The target is nitrogen regulatory protein P-II from Nitrospirota.

Target sequence: MKMLLVIFRQSLDEDIGELLQELNLKAFTEAPKVLGIGEAGRAADTLQQPGFNSLILSALEDEQARDVIERLTVFRDALSRKQHGAKIPLRVFVLPCEQVI

Starting nanobody (VHH), numbered sequentially along the chain: QVQLQESGGGLVQPGGSLRLSCAASGFTSINGPVSWVRQAPGEGREWVSGISATGTRTDYADSVKGRFTIARDNVKNTLYLLMDSLKSDDTAVYYCAKSRVPLPDVDLRDIESWGQGTQVTVSS

Every structure and every effect on binding here comes from a prediction model's assessment of the interface, and none is measured.

## Candidate 1: A53S and D105T

With A53S in CDR2 and D105T in CDR3, computed binding stays about level, so the starting design remains the template. Both original residues only graze the target. Ser53 hydrogen bonds to target Glu22 and, through the backbone, to Glu18, while Thr105 rests against target Ala78 and Leu79. These added contacts bring no net gain.

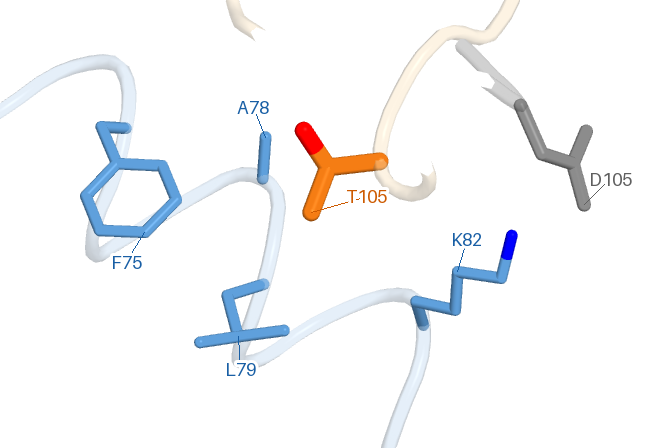
D105T near target Phe75, Ala78, Leu79 and Lys82, with the old binder overlaid on the new pose, the old side chain gray, the new one orange and target residues blue. Here and below, any dashes link polar atoms that lie close in one sampled model; the text goes by what most predictions agree on, which may be fewer bonds.

## Candidate 2: L103W

L103W in CDR3 gives a far better predicted binder and becomes the template. Leu103 lies against target Phe75, Leu79 and Lys82; Trp103 keeps those partners and adds Ala78. The broad indole ring probably covers this largely nonpolar helix face more fully, outweighing binder Val101's lost contact with target Val74 and Ala78.

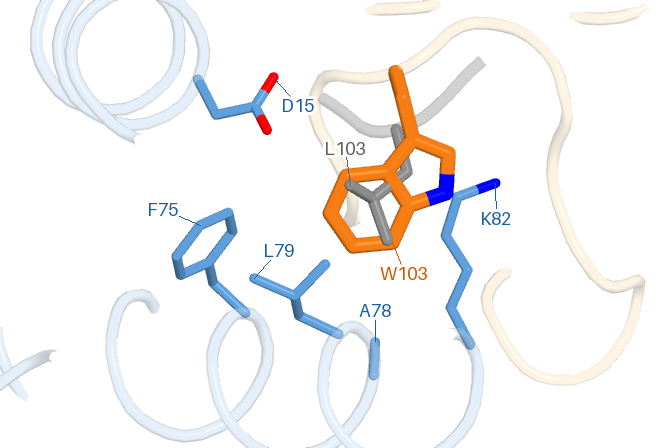
L103W with target Asp15, Phe75, Ala78, Leu79 and Lys82.

## Candidate 3: R100S

R100S in CDR3 ranks lower than the template. Arg100 makes a backbone hydrogen bond to target Arg71 and leans on Val74, whereas serine hardly reaches either. The long side chain may help seat the loop. New hydrogen bonds from CDR2 to target Glu18 do not compensate, and binder Asn31 loses its bond to target Glu22.

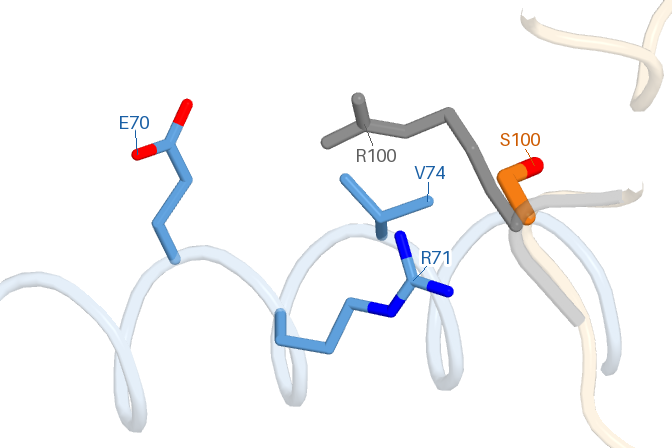
R100S beside target Glu70, Arg71 and Val74.

## Candidate 4: S52M

Changing CDR2 by S52M sends computed binding down. Methionine settles against target Glu18, which serine only brushes, but binder Arg57 loses its salt bridge to that glutamate and binder Asn31 its hydrogen bond to target Glu22. Trading polar bonds for a greasy contact seems a poor fit for this acidic patch.

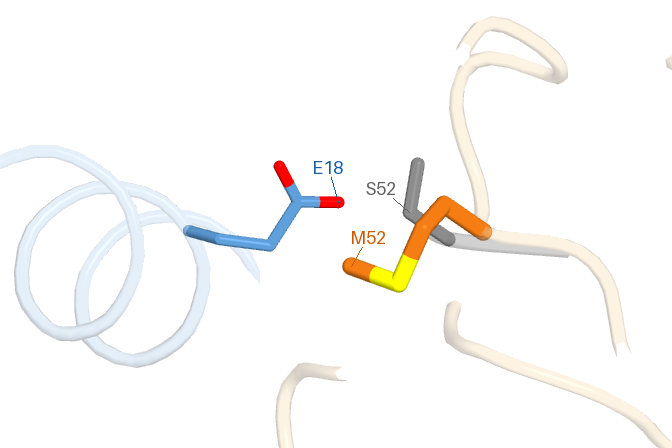
S52M next to target Glu18.

## Candidate 5: D110A

D110A in CDR3 is far less likely to bind, by the model. Asp110 forms a salt bridge with target Arg81, which alanine's methyl group cannot do. Losing that charge pair is a plausible cause, though the model cannot place this variant reliably enough to show new contacts.

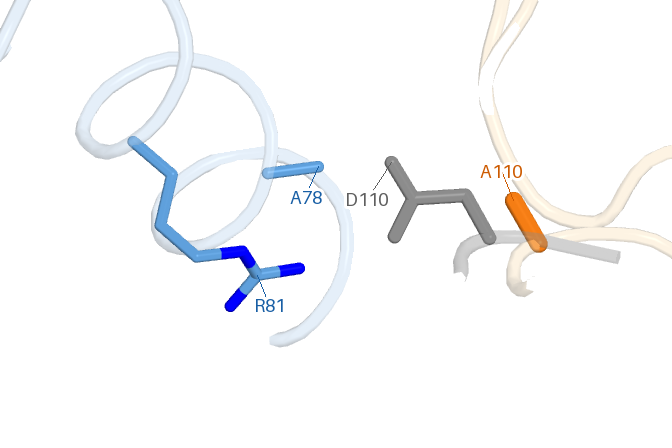
D110A with target Ala78 and Arg81.

## Candidate 6: T54K

T54K in CDR2 ranks about the same and is not carried forward. In this template Thr54 only skims target Glu18 and Gln21, and lysine just skims Gln21. The added positive charge finds no salt bridge, despite the acidic neighborhood.

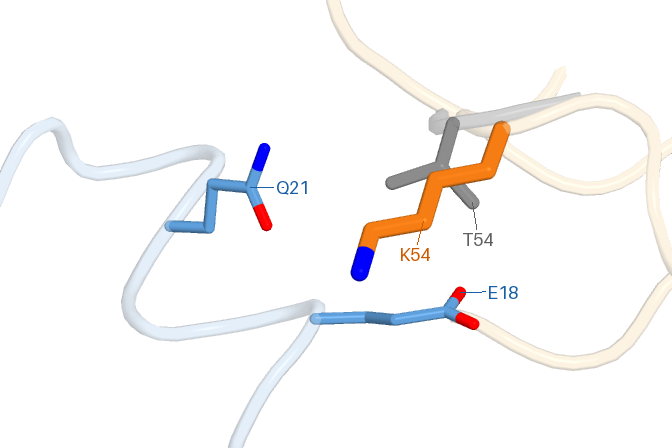
T54K near target Glu18 and Gln21.

## Candidate 7: R57Q

R57Q, also in CDR2, comes out behind in the prediction. Arg57 lies along target Glu14 and forms salt bridges with Glu14, Asp15 and Glu18. Glutamine manages only a hydrogen bond to Glu14, suggesting that this cluster of acids needs a positive partner more than a merely polar one.

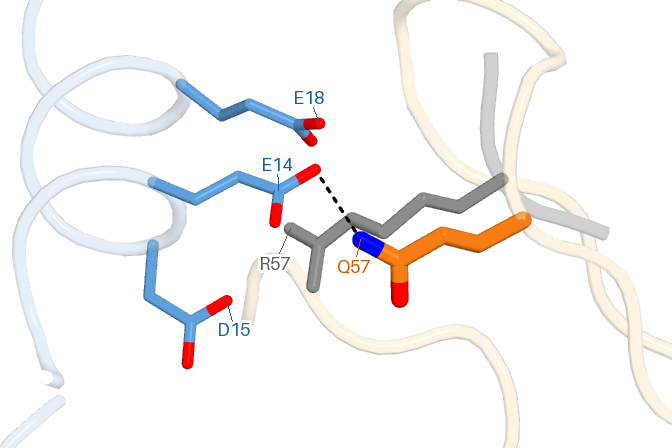
R57Q facing target Glu14, Asp15 and Glu18.

## Candidate 8: G32R

With G32R in CDR1, computed binding drops sharply. Gly32 has only marginal contact with target Glu22, and the variant has no dependable modelled complex, so contacts do not explain the result. Arginine may be too bulky here, or the loop may need glycine's backbone freedom.

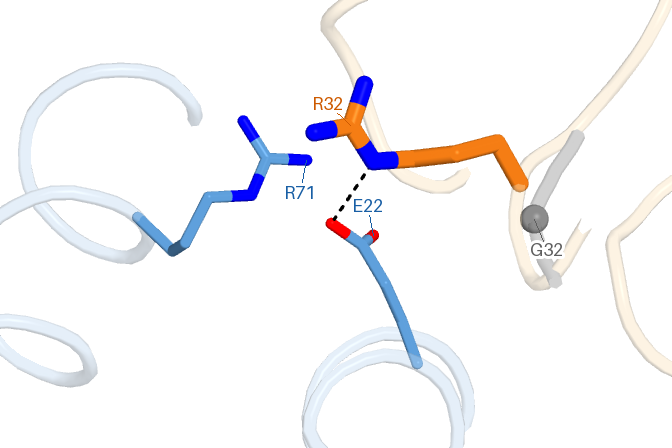
G32R with target Glu22 and Arg71.

## Candidate 9: R100H

R100H ranks far below the template. The model settles on no trustworthy arrangement to compare with Arg100's contacts at target Arg71 and Val74. Histidine is shorter, stiffer and mostly uncharged, so it may imitate arginine poorly in both reach and charge.

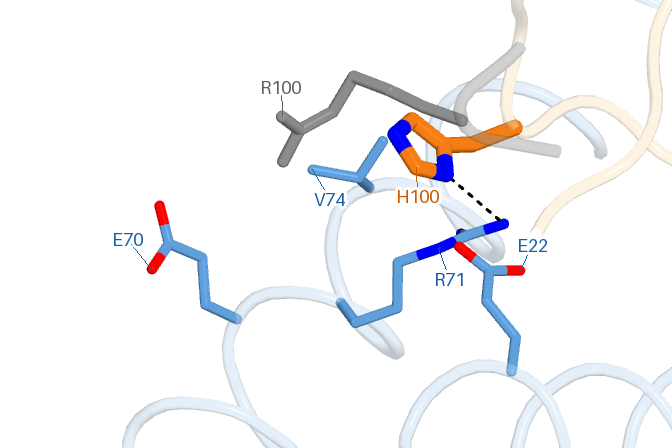
R100H among target Glu22, Glu70, Arg71 and Val74.

## Candidate 10: A53G and D110W

Combining A53G with D110W yields a poorer predicted binder. Position 53 stays at the fringe of target Glu18. Trp110 gives up the salt bridge to target Arg81 and instead lies across Val74, Ala78 and Arg81, while binder Asp105 loses the template's salt bridge to target Lys82. Packing may partly replace the charge pair, since the drop is milder than with D110A, but the two changes are not separated.

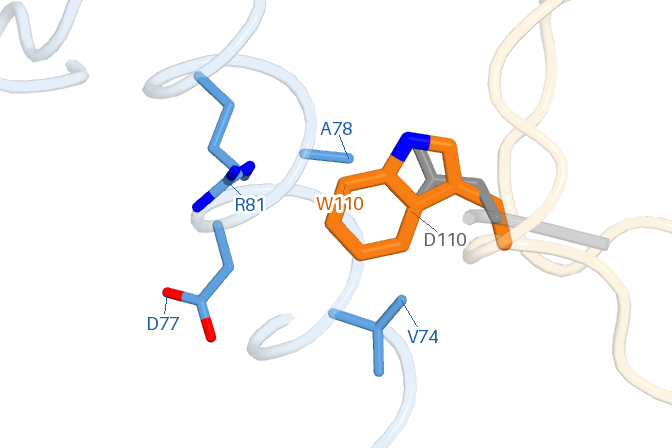
D110W with target Val74, Asp77, Ala78 and Arg81.

## Candidate 11: R100E

The charge reversal R100E leaves the nanobody much less likely to bind, by the model. No reliable placement emerges, so the fate of the contacts with target Arg71 and Val74 is unknown. With serine and histidine also behind, arginine's combination of length and positive charge seems to matter.

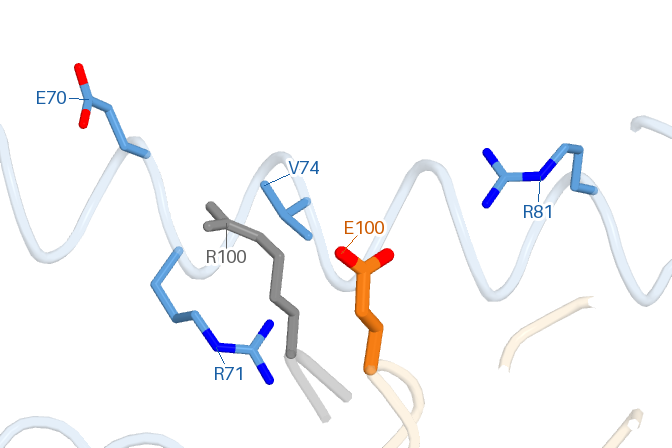
R100E with target Glu70, Arg71, Val74 and Arg81.

## Candidate 12: A53R

A53R raises computed binding and joins Trp103 in the template. Where alanine scarcely meets target Glu18, arginine forms a salt bridge with it and rests on Gln21. Binder Arg57 gives up its own bridge to Glu18, so the benefit may come from spreading two arginines along the acidic helix.

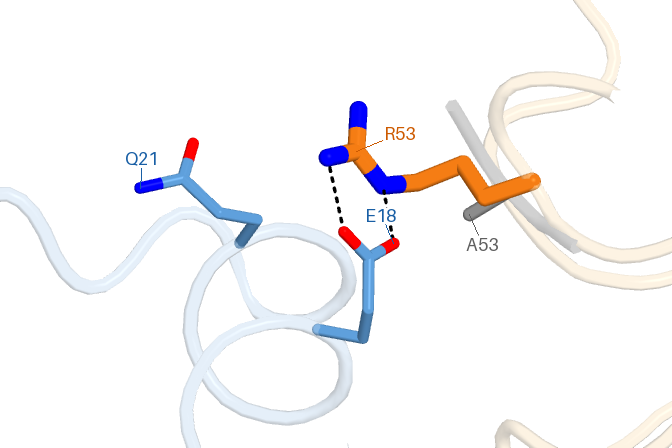
A53R beside target Glu18 and Gln21.

## Candidate 13: W103L and D105T

Together, W103L and D105T fall far behind in the prediction. Leucine keeps target Phe75 but loses Ala78, Leu79 and Lys82, and threonine cannot maintain Asp105's salt bridge to target Lys82. Nonpolar coverage and a charge pair disappear at once, so this candidate alone cannot apportion the loss.

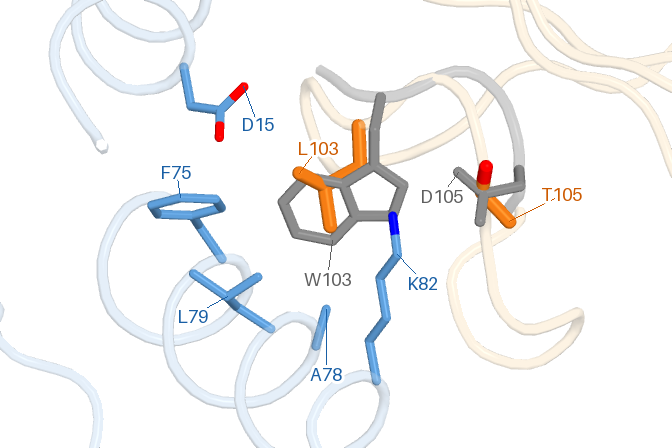
W103L and D105T with target Asp15, Phe75, Ala78, Leu79 and Lys82.

## Candidate 14: R53K

R53K ranks lower than the template. Lysine keeps the charge but neither the salt bridge to target Glu18 nor the packing on Gln21, and the return of binder Arg57 to Glu18 is not enough. Arginine's longer reach and flat guanidinium group probably supply what charge alone does not.

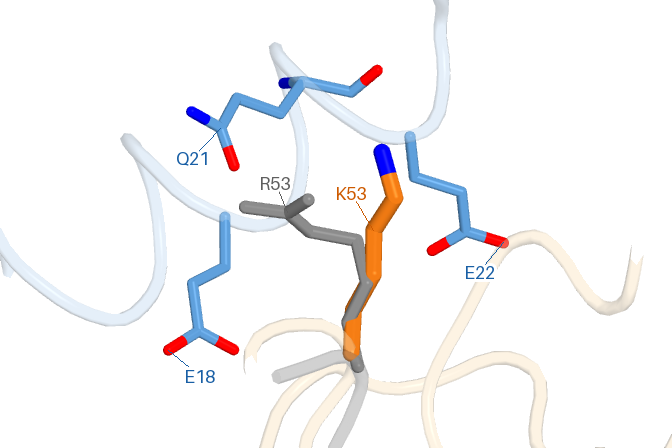
R53K near target Glu18, Gln21 and Glu22.

## Candidate 15: N31H and S99H

N31H in CDR1 plus S99H in CDR3 makes a much poorer predicted binder. Asn31 hydrogen bonds to the backbone of target Glu22, and Ser99 sits at that residue's edge. Two imidazole rings may crowd the spot, but the modelled complex is too uncertain to show this, and neither change is tested alone.

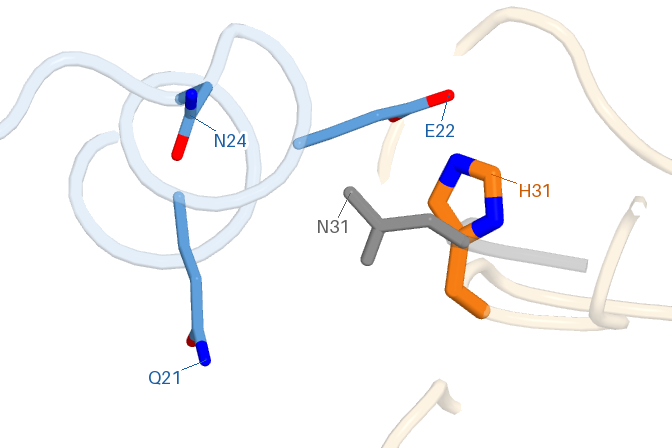
N31H with target Gln21, Glu22 and Asn24.

## Candidate 16: W103L

W103L on its own takes computed binding steeply down. Leucine again holds only target Phe75, letting go of Ala78, Leu79 and Lys82, although binder Val101 regains target Val74. This mirrors candidate 2 and supports the idea that the patch needs a larger hydrophobic surface than leucine offers.

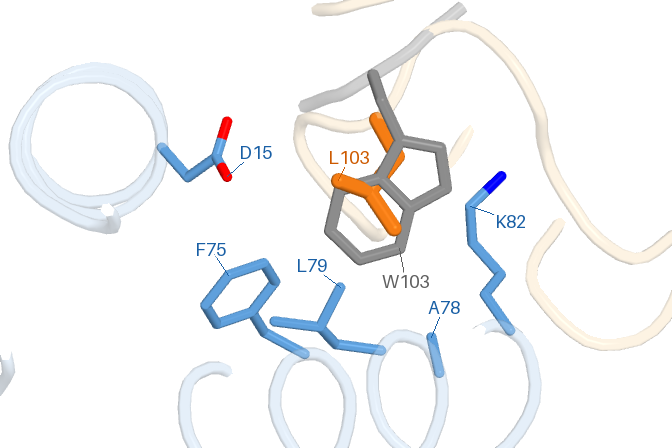
W103L beside target Asp15, Phe75, Ala78, Leu79 and Lys82.

## Candidate 17: P33A and T54S

P33A in CDR1 with T54S in CDR2 comes out ahead in the prediction, and both enter the template. Pro33 grazes target Glu22, while Ala33 has no consistent partner. Ser54 turns threonine's faint contact with target Glu18 into a hydrogen bond. Binder Asn31 and Arg53 also gain packing against target Glu22 and Glu18, respectively. The smaller residues may let both loops sit closer, but neither can be credited alone.

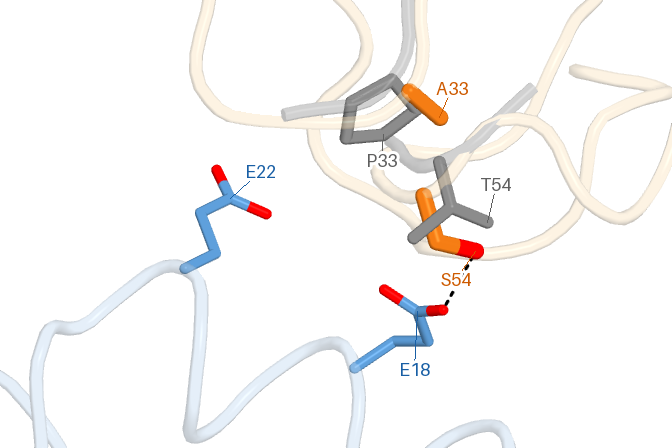
T54S and P33A with target Glu18 and Glu22.

## Candidate 18: R53Q and R109D

Pairing R53Q with R109D in CDR3 lowers computed binding. Gln53 still lies against target Gln21 and Glu22, but has a backbone hydrogen bond to Glu18 in place of the salt bridge. Asp109 removes a like-charge approach to target Arg81, yet loses Arg109's packing there and forms no bridge. Either change could be responsible.

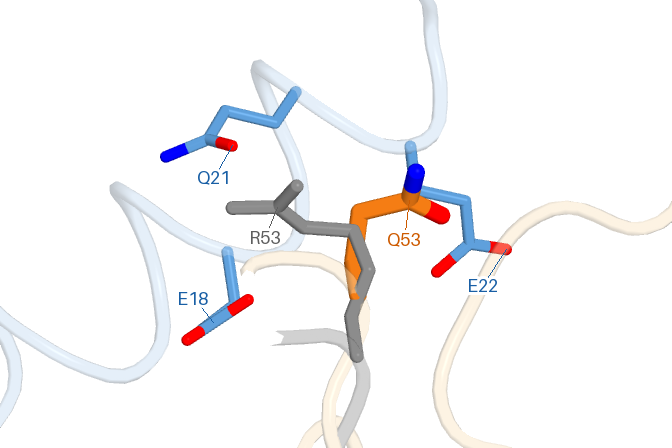
R53Q facing target Glu18, Gln21 and Glu22.

## Candidate 19: D105T

D105T alone ranks far lower. Asp105's salt bridge to target Lys82 disappears, threonine finds no lasting contact, and a new bridge from binder Asp107 to target Arg81 does not make up for it. The same change is part of a level result in candidate 1, possibly because Asp105 has no bridge to lose in that Leu103 background, though A53S complicates the comparison.

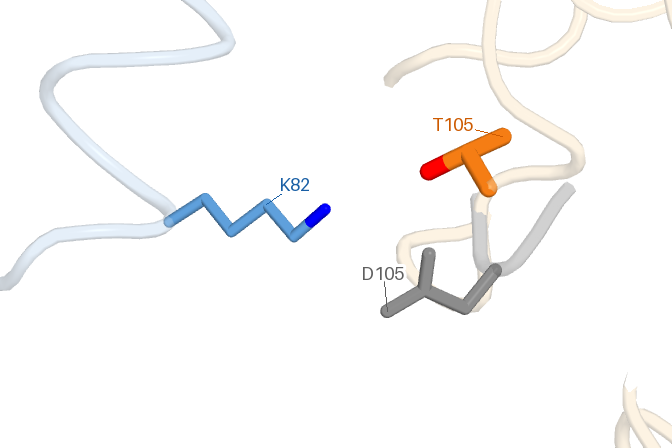
D105T next to target Lys82.

## What the predictions favor

Candidate 17 is the best overall, carrying P33A, A53R, T54S and L103W. It ranks far above the start, with moderate confidence in its predicted interface.

Its sequence: QVQLQESGGGLVQPGGSLRLSCAASGFTSINGAVSWVRQAPGEGREWVSGISRSGTRTDYADSVKGRFTIARDNVKNTLYLLMDSLKSDDTAVYYCAKSRVPWPDVDLRDIESWGQGTQVTVSS

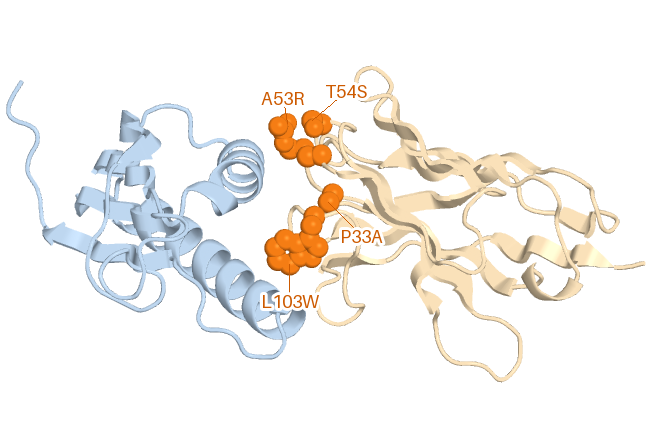
The whole final complex, with the target pale blue, the binder pale orange and side chains that differ from the start as orange spheres.

The predictions favor a binder that matches two different helical surfaces. On the acidic one, target Glu14, Asp15, Glu18 and Glu22 pair with binder Arg57, Arg53 and Lys98, supported by hydrogen bonds from binder Asn31 and Ser54. Arginine is preferred over lysine at 53 and over glutamine at 57, and Ala33 and Ser54 are favored as a pair.

On the other surface, the model favors a large aromatic, binder Trp103, over target Phe75, Ala78 and Leu79. Beside it, binder Asp105 and Asp110 supply negative partners for target Lys82 and Arg81. Binder Arg100, against target Arg71 and Val74, outranks every replacement tried.

The predictions argue against shrinking Trp103, neutralizing either aspartate, or adding bulk at binder Gly32 or Ser52. They also caution against placing a charge merely because an opposite one is nearby, since the favored additions are those that reach a partner in the modelled complex.